Side-chain recognition between a minibinder and a plant ADF-H domain-containing protein

The target was an ADF-H domain-containing protein from vascular plants (Tracheophyta), possibly represented here by a single domain. Its site combined a strand edge, a spread of aromatic and aliphatic side chains, and a hydrophobic C-terminal loop.

Target sequence: APKARFVARRSESTSVQQLARPLAEYMGLPASQYSVLDAERIERVDESTFRCYVYRFRFFALEVCPVLLVRVDEEPNGCCIRLLSCKLEGSPLVEAQNDKFSASMVNRVFCNSSSEGSTLQQLTSDATIEVIQSLALSWLHL

Starting minibinder, 82 residues: RRERERFEEEEEEEEAEAEVERNGDRVIIRLGPNIEVEFDPDANPELQRLALRLSSFWHELVDALRPSSIRGFKDRYDRRFR

The binder's third strand paired with the target's strand edge, while its long third helix supplied most of the side-chain contacts. All structures and outcomes were computed, not measured, with each effect judged by comparing predicted interfaces. Every mutation was made in the binder, and each variant was compared with its parent, the best design up to that point.

1. The mutation p.Leu47Phe, early in the third helix, left the modelled interface about as good as before. The ring kept leucine's contacts with target Pro2 and Leu135 and also reached Leu137, but the added hydrophobic surface brought no net benefit. Leucine was retained.

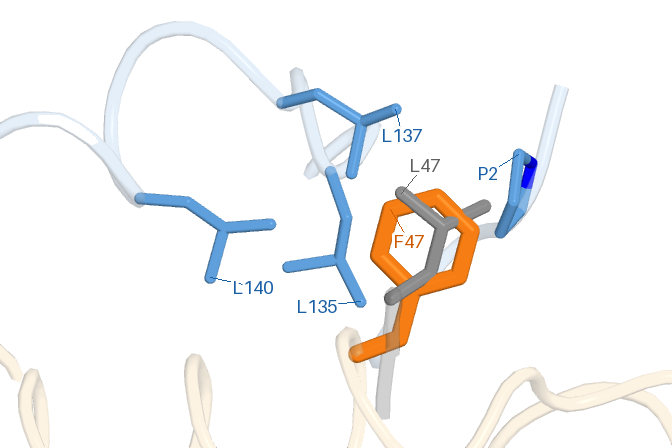
The p.Leu47Phe site, with the old side chain gray, the new one orange, and target Pro2, Leu135, Leu137 and Leu140 blue. In every panel, a dashed line is a polar contact in that particular model; the description keeps to bonds found in a majority of the models.

2. Together, the helix mutations p.Ser56Ile and p.Trp58Phe were predicted to have little effect on binding and were dropped. Isoleucine, like serine, only grazed target Phe59. Phenylalanine lay against target Phe6, Val131 and Gln133 as tryptophan had, suggesting that a smaller ring could serve there.

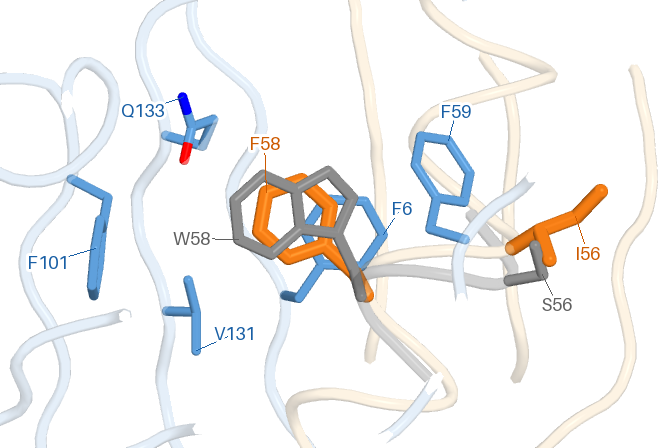
The p.Trp58Phe and p.Ser56Ile sites with target Phe6, Phe59, Phe101, Val131 and Gln133.

3. Combining p.Val62Leu and p.Ile70Arg, farther along the helix, gave neither a predicted gain nor a loss. Leucine extended valine's contacts with target Ala8 and Ile129 to neighbours including Met105 and Ala127. Arginine left isoleucine's place beside target Thr14 and Leu123 to form a salt bridge with Asp38 and a hydrogen bond with Tyr55. These changes may have offset one another, and the parent stood.

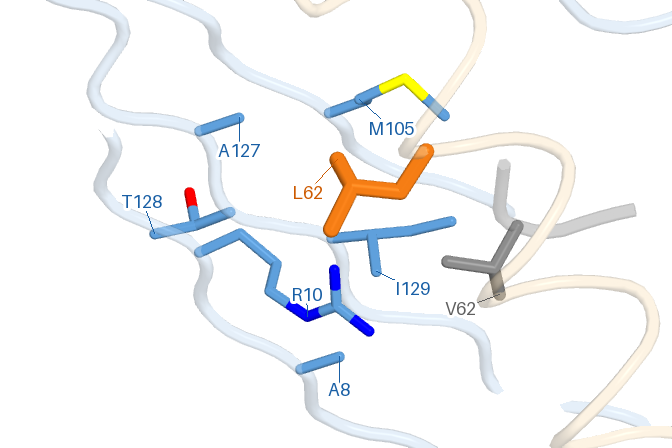
The p.Val62Leu site near target Ala8, Met105, Ala127 and Ile129, with the old binder laid onto the new pose.

4. With p.Ala43Phe, in the loop before the third helix, the modelled interaction stayed much the same. Alanine had scarcely reached target Pro2, and the larger ring found no lasting partner. It was not kept.

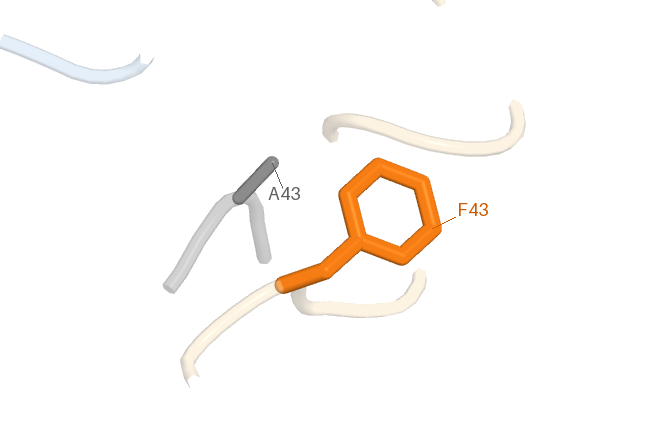
The p.Ala43Phe site, with the old binder superimposed on the new pose.

5. Just past the third strand, p.Glu38Gln was predicted to be neutral. The backbone hydrogen bond to target Arg5 survived, while a side-chain hydrogen bond and packing replaced the salt bridge to that residue. The charge appeared dispensable, though glutamate remained in the parent.

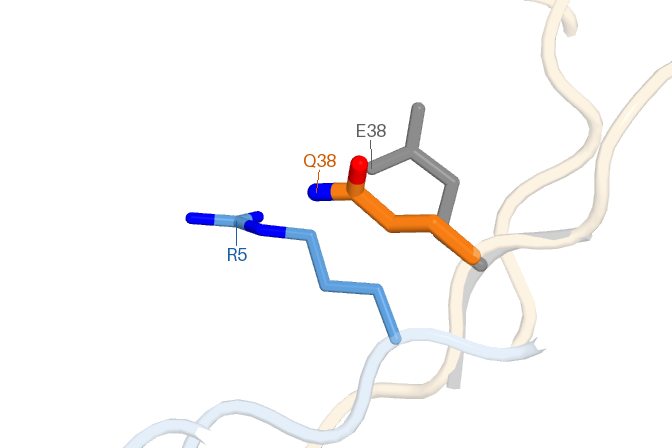
The p.Glu38Gln site with target Arg5.

6. The variant carrying the helix mutations p.Arg53Met and p.Pro67Ile was expected to bind about as well as the parent. Methionine met target Phe60, whereas arginine had only brushed Phe59. Isoleucine gave up proline's backbone hydrogen bond with target Asp38 and its contacts with Cys52 and Leu68, merely skimming Glu12. Neither mutation was carried forward.

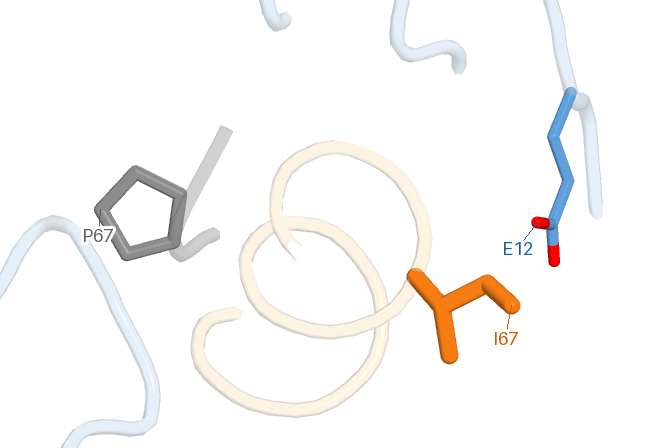
The p.Pro67Ile site with target Glu12, the old binder overlaid on the new pose.

7. Another loop substitution, p.Glu38Trp, made no appreciable difference to predicted binding and was set aside. Tryptophan rested against target Arg5, losing the salt bridge but preserving the backbone hydrogen bond. As with glutamine, this suggested that the position was tolerant of side-chain identity.

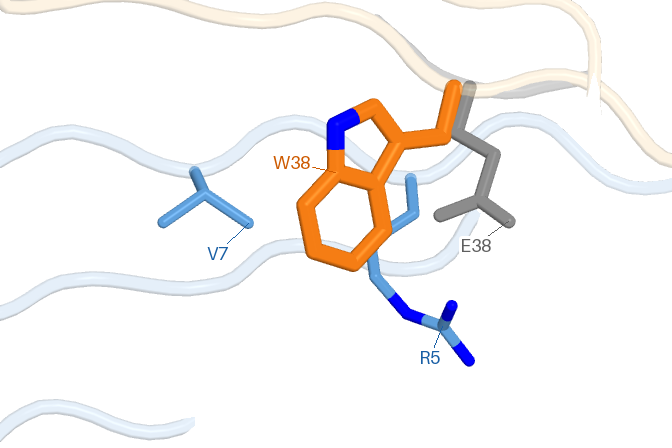
The p.Glu38Trp site with target Arg5 and Val7.

8. With p.Arg66Phe in the third helix, the modelled interface improved. The ring kept contact with target Asn107 and Ala127 and added Met105, while arginine's contact with Arg10 and salt bridge to Glu12 disappeared. An uncharged ring plausibly suited this partly nonpolar patch better than a positive charge beside target Arg10. The pose also shifted: binder Asn34 moved its backbone pairing from target Arg9 to Val7, and binder Ile35 moved from target Ala8 to Phe6, so the benefit need not have been wholly local. This variant became the parent.

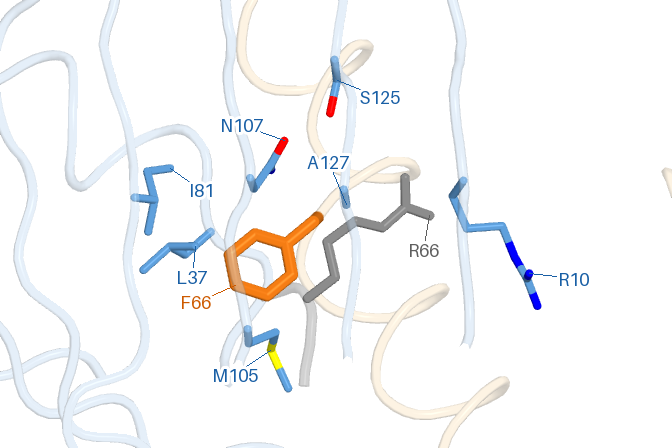
The p.Arg66Phe site among target residues including Arg10, Met105, Asn107 and Ala127.

9. Pairing p.Glu36Met in the strand with p.Phe57Met in the helix left predicted binding level, and the parent was retained. Binder Met36 paired with target Val7, replacing glutamate's backbone bond and salt bridge to Arg5 as the strand returned to its earlier register. Binder Met57 still touched target Phe57, Phe59 and Leu88, but no longer Val64.

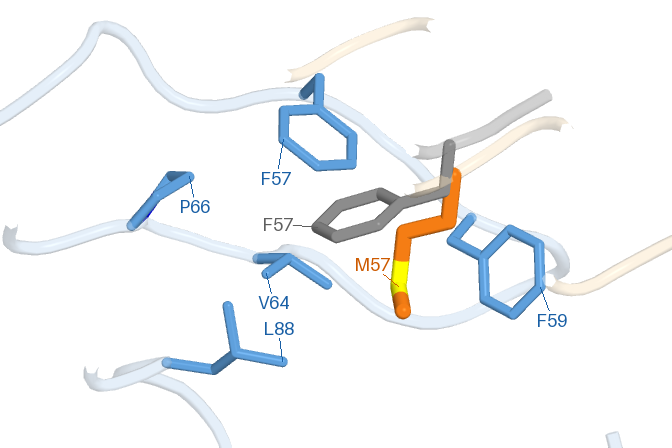
The binder's p.Phe57Met site with target Phe57, Phe59, Val64, Pro66 and Leu88.

10. The modelled interaction was essentially unaltered by p.Asn34Ile, in the loop entering the third strand. Isoleucine lost asparagine's packing against target Val7 but held the backbone hydrogen bond, which may have mattered more. Asparagine stayed.

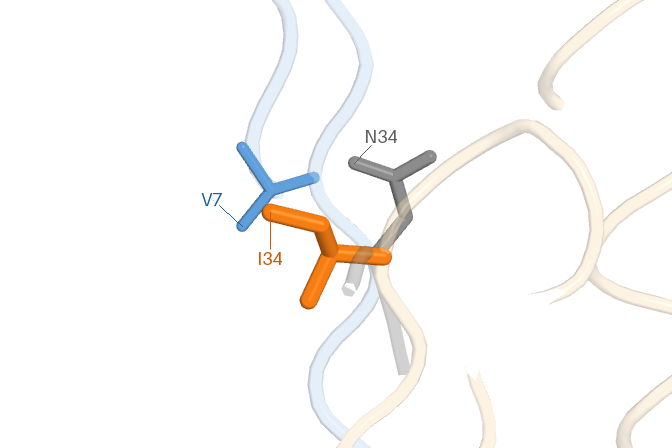
The p.Asn34Ile site with target Val7.

11. Near the start of the third helix, p.Glu46Val was predicted to impair binding and was discarded. In the parent, glutamate lay against target Leu140, which the shorter valine hardly reached. Lost reach, or valine's poorer fit to a helix, could have been responsible. The strand also slipped back to its earlier register, although a similar slip had carried no net cost in variant 9.

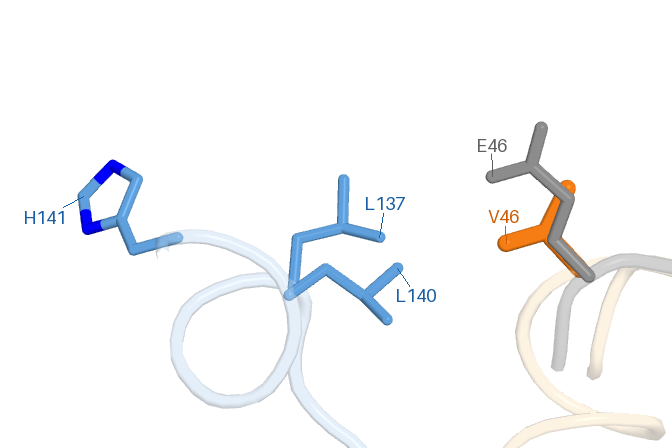
The p.Glu46Val site with target Leu137, Leu140 and His141.

12. The loop mutation p.Asn34Asp and the helix mutation p.His59Leu together yielded a modelled interface comparable to the parent's. Binder residue 34 switched its backbone pairing from target Val7 to Arg9, and leucine contacted target Phe6 where histidine had met Ala8. Either strand register again seemed acceptable, and neither mutation was adopted.

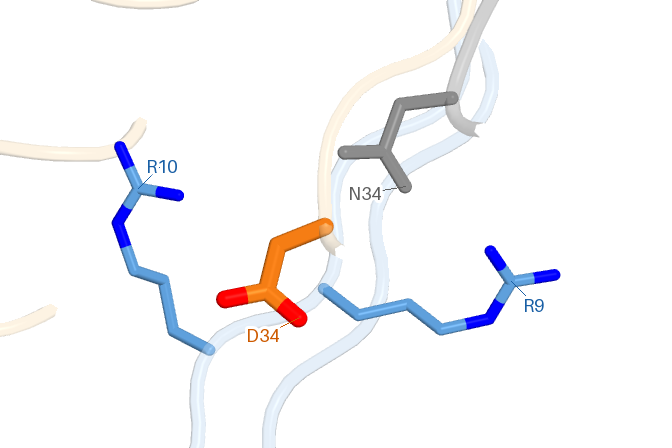
The p.Asn34Asp site with target Arg9 and Arg10, the old binder laid onto the new pose.

13. When p.Leu50Glu and p.Val62Ile were introduced into the third helix, the modelled interaction got stronger. Leucine had made nonpolar contacts with target Leu135, Trp139 and Leu140. Glutamate instead hydrogen-bonded to the target backbone at Ala136, Leu137, Ser138 and Trp139, while lying against Leu137 and Trp139, and binder Arg53 also gained hydrogen bonds to this loop. Even a hydrophobic loop has backbone amides that a carboxylate can gather around itself. Isoleucine kept valine's contacts with target Arg10 and Ile129, so glutamate seemed the likelier contributor, though it was not tested alone. Both mutations passed into the parent.

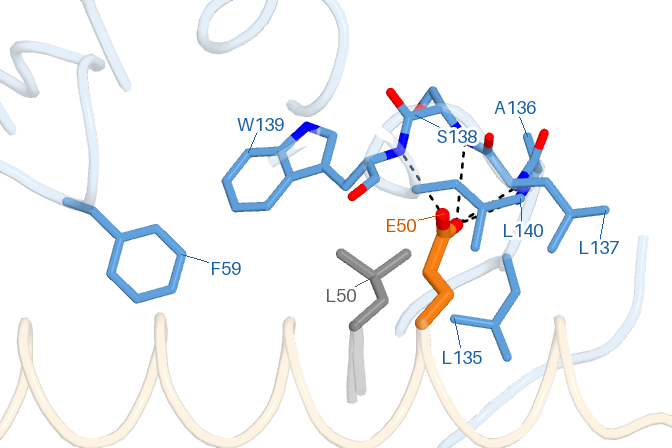
The p.Leu50Glu site with target Phe59 and the loop from Leu135 to Leu140.

14. The combination of p.Glu9Asn, in the second helix, and p.Glu46Phe, in the third, produced a large predicted loss and was rejected. Binder residue 9 had no stable target contact before or after. Phenylalanine lost glutamate's contact with target Leu140 without finding another, and binder Phe39 and Leu47 parted from target Leu135 and Leu137, respectively. Taken with variant 11, this pointed toward position 46, but an indirect effect of position 9 could not be excluded.

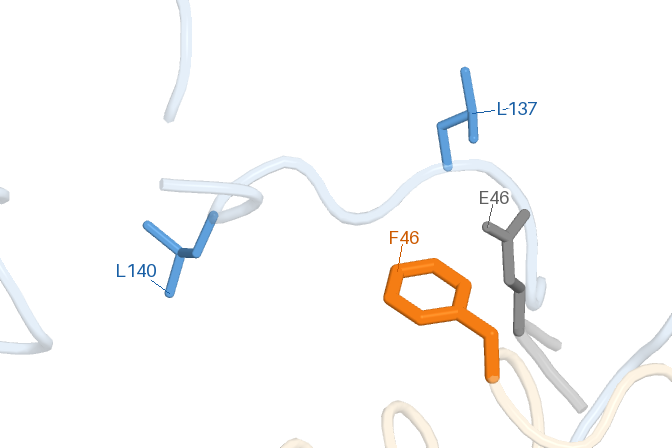
The p.Glu46Phe site with target Leu137 and Leu140.

15. In the first helix, p.Glu3Thr had no evident effect on predicted binding. Neither residue engaged the target consistently, and the parent was kept.

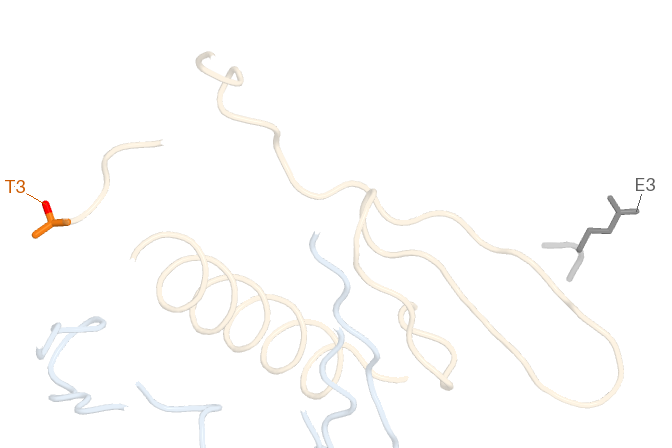
The p.Glu3Thr site, with the old binder overlaid on the new pose.

16. The variant with p.Glu8Asp in the second helix and p.Ser69Thr in the third was expected to be a stronger binder. Serine had only skirted target Val36 and Ser125, whereas threonine hydrogen-bonded to target Asn107. Binder Glu60 and Ala64 gained contact with target Phe57, and binder Phe66 exchanged target Met105 and Asn107 for Ser11. Binder residue 8 formed no persistent contact in either form. The new hydrogen bond offered a plausible explanation, but the mutations were not separated, and both were carried forward.

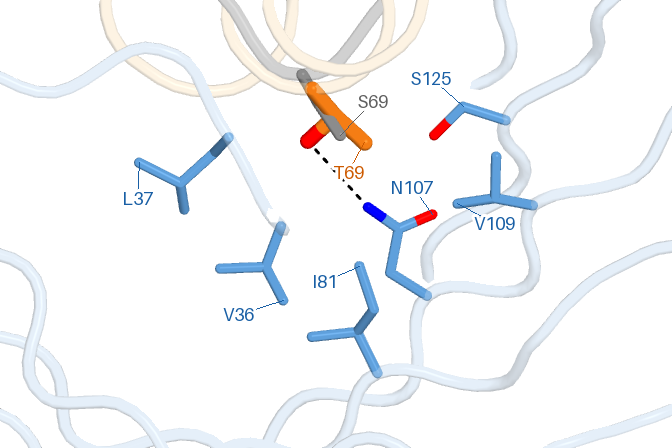
The p.Ser69Thr site among target residues including Val36, Asn107 and Ser125.

17. After p.Ser56Met in the third helix, the modelled interface neither improved nor deteriorated. Serine already touched target Phe59 in this parent, and methionine found no further partner, so serine remained.

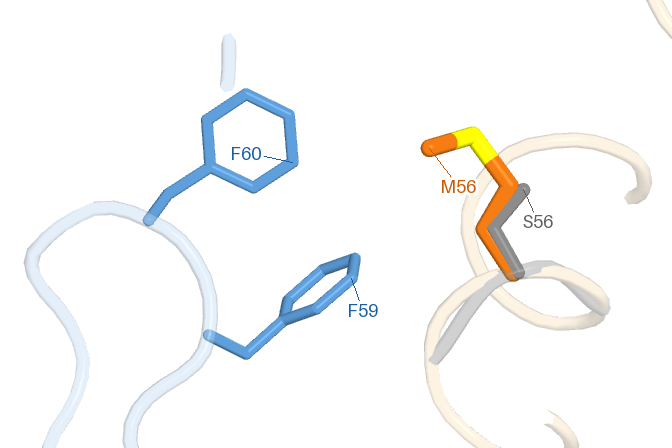
The p.Ser56Met site with target Phe59 and Phe60.

The best design was variant 16, which carried p.Glu8Asp, p.Leu50Glu, p.Val62Ile, p.Arg66Phe and p.Ser69Thr. Its interface was predicted with confidence, and it was expected to be a far stronger binder than the starting design.

Final sequence: RRERERFDEEEEEEEAEAEVERNGDRVIIRLGPNIEVEFDPDANPELQREALRLSSFWHELIDALFPSTIRGFKDRYDRRFR

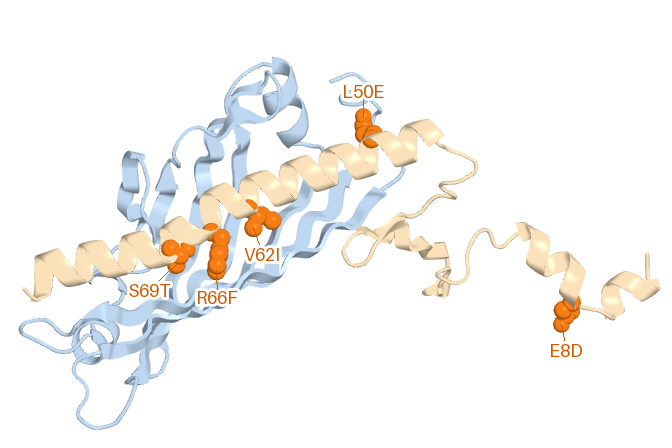
The final complex, with the target pale blue, the binder pale orange and the side chains that differ from the start as orange spheres.

Overall, the predictions favored a binder that paired its backbone with the target's edge at Lys3, Arg5 and Val7 and laid hydrophobic helix residues across the adjoining surface. Binder Leu54 and Trp58 covered target Phe6, binder Phe57 met target Phe57 and Phe59, and binder Phe73, Tyr77 and Phe81 occupied the region around target Tyr26 and Met27. The pairing positions, binder 34, 36 and 38, tolerated varied side chains.

On that framework, the predictions favored an aromatic ring over arginine at binder position 66, the only gain isolated by a single mutation. With less certain individual credit, they favored a carboxylate at 50 to engage the backbone of the target's C-terminal loop, and threonine at 69 to reach target Asn107. They argued for keeping glutamate at binder position 46, beside target Leu140, and avoiding valine and probably phenylalanine there. Extra hydrophobic bulk alone, at binder positions 38, 43, 47 or 56, brought no predicted gain.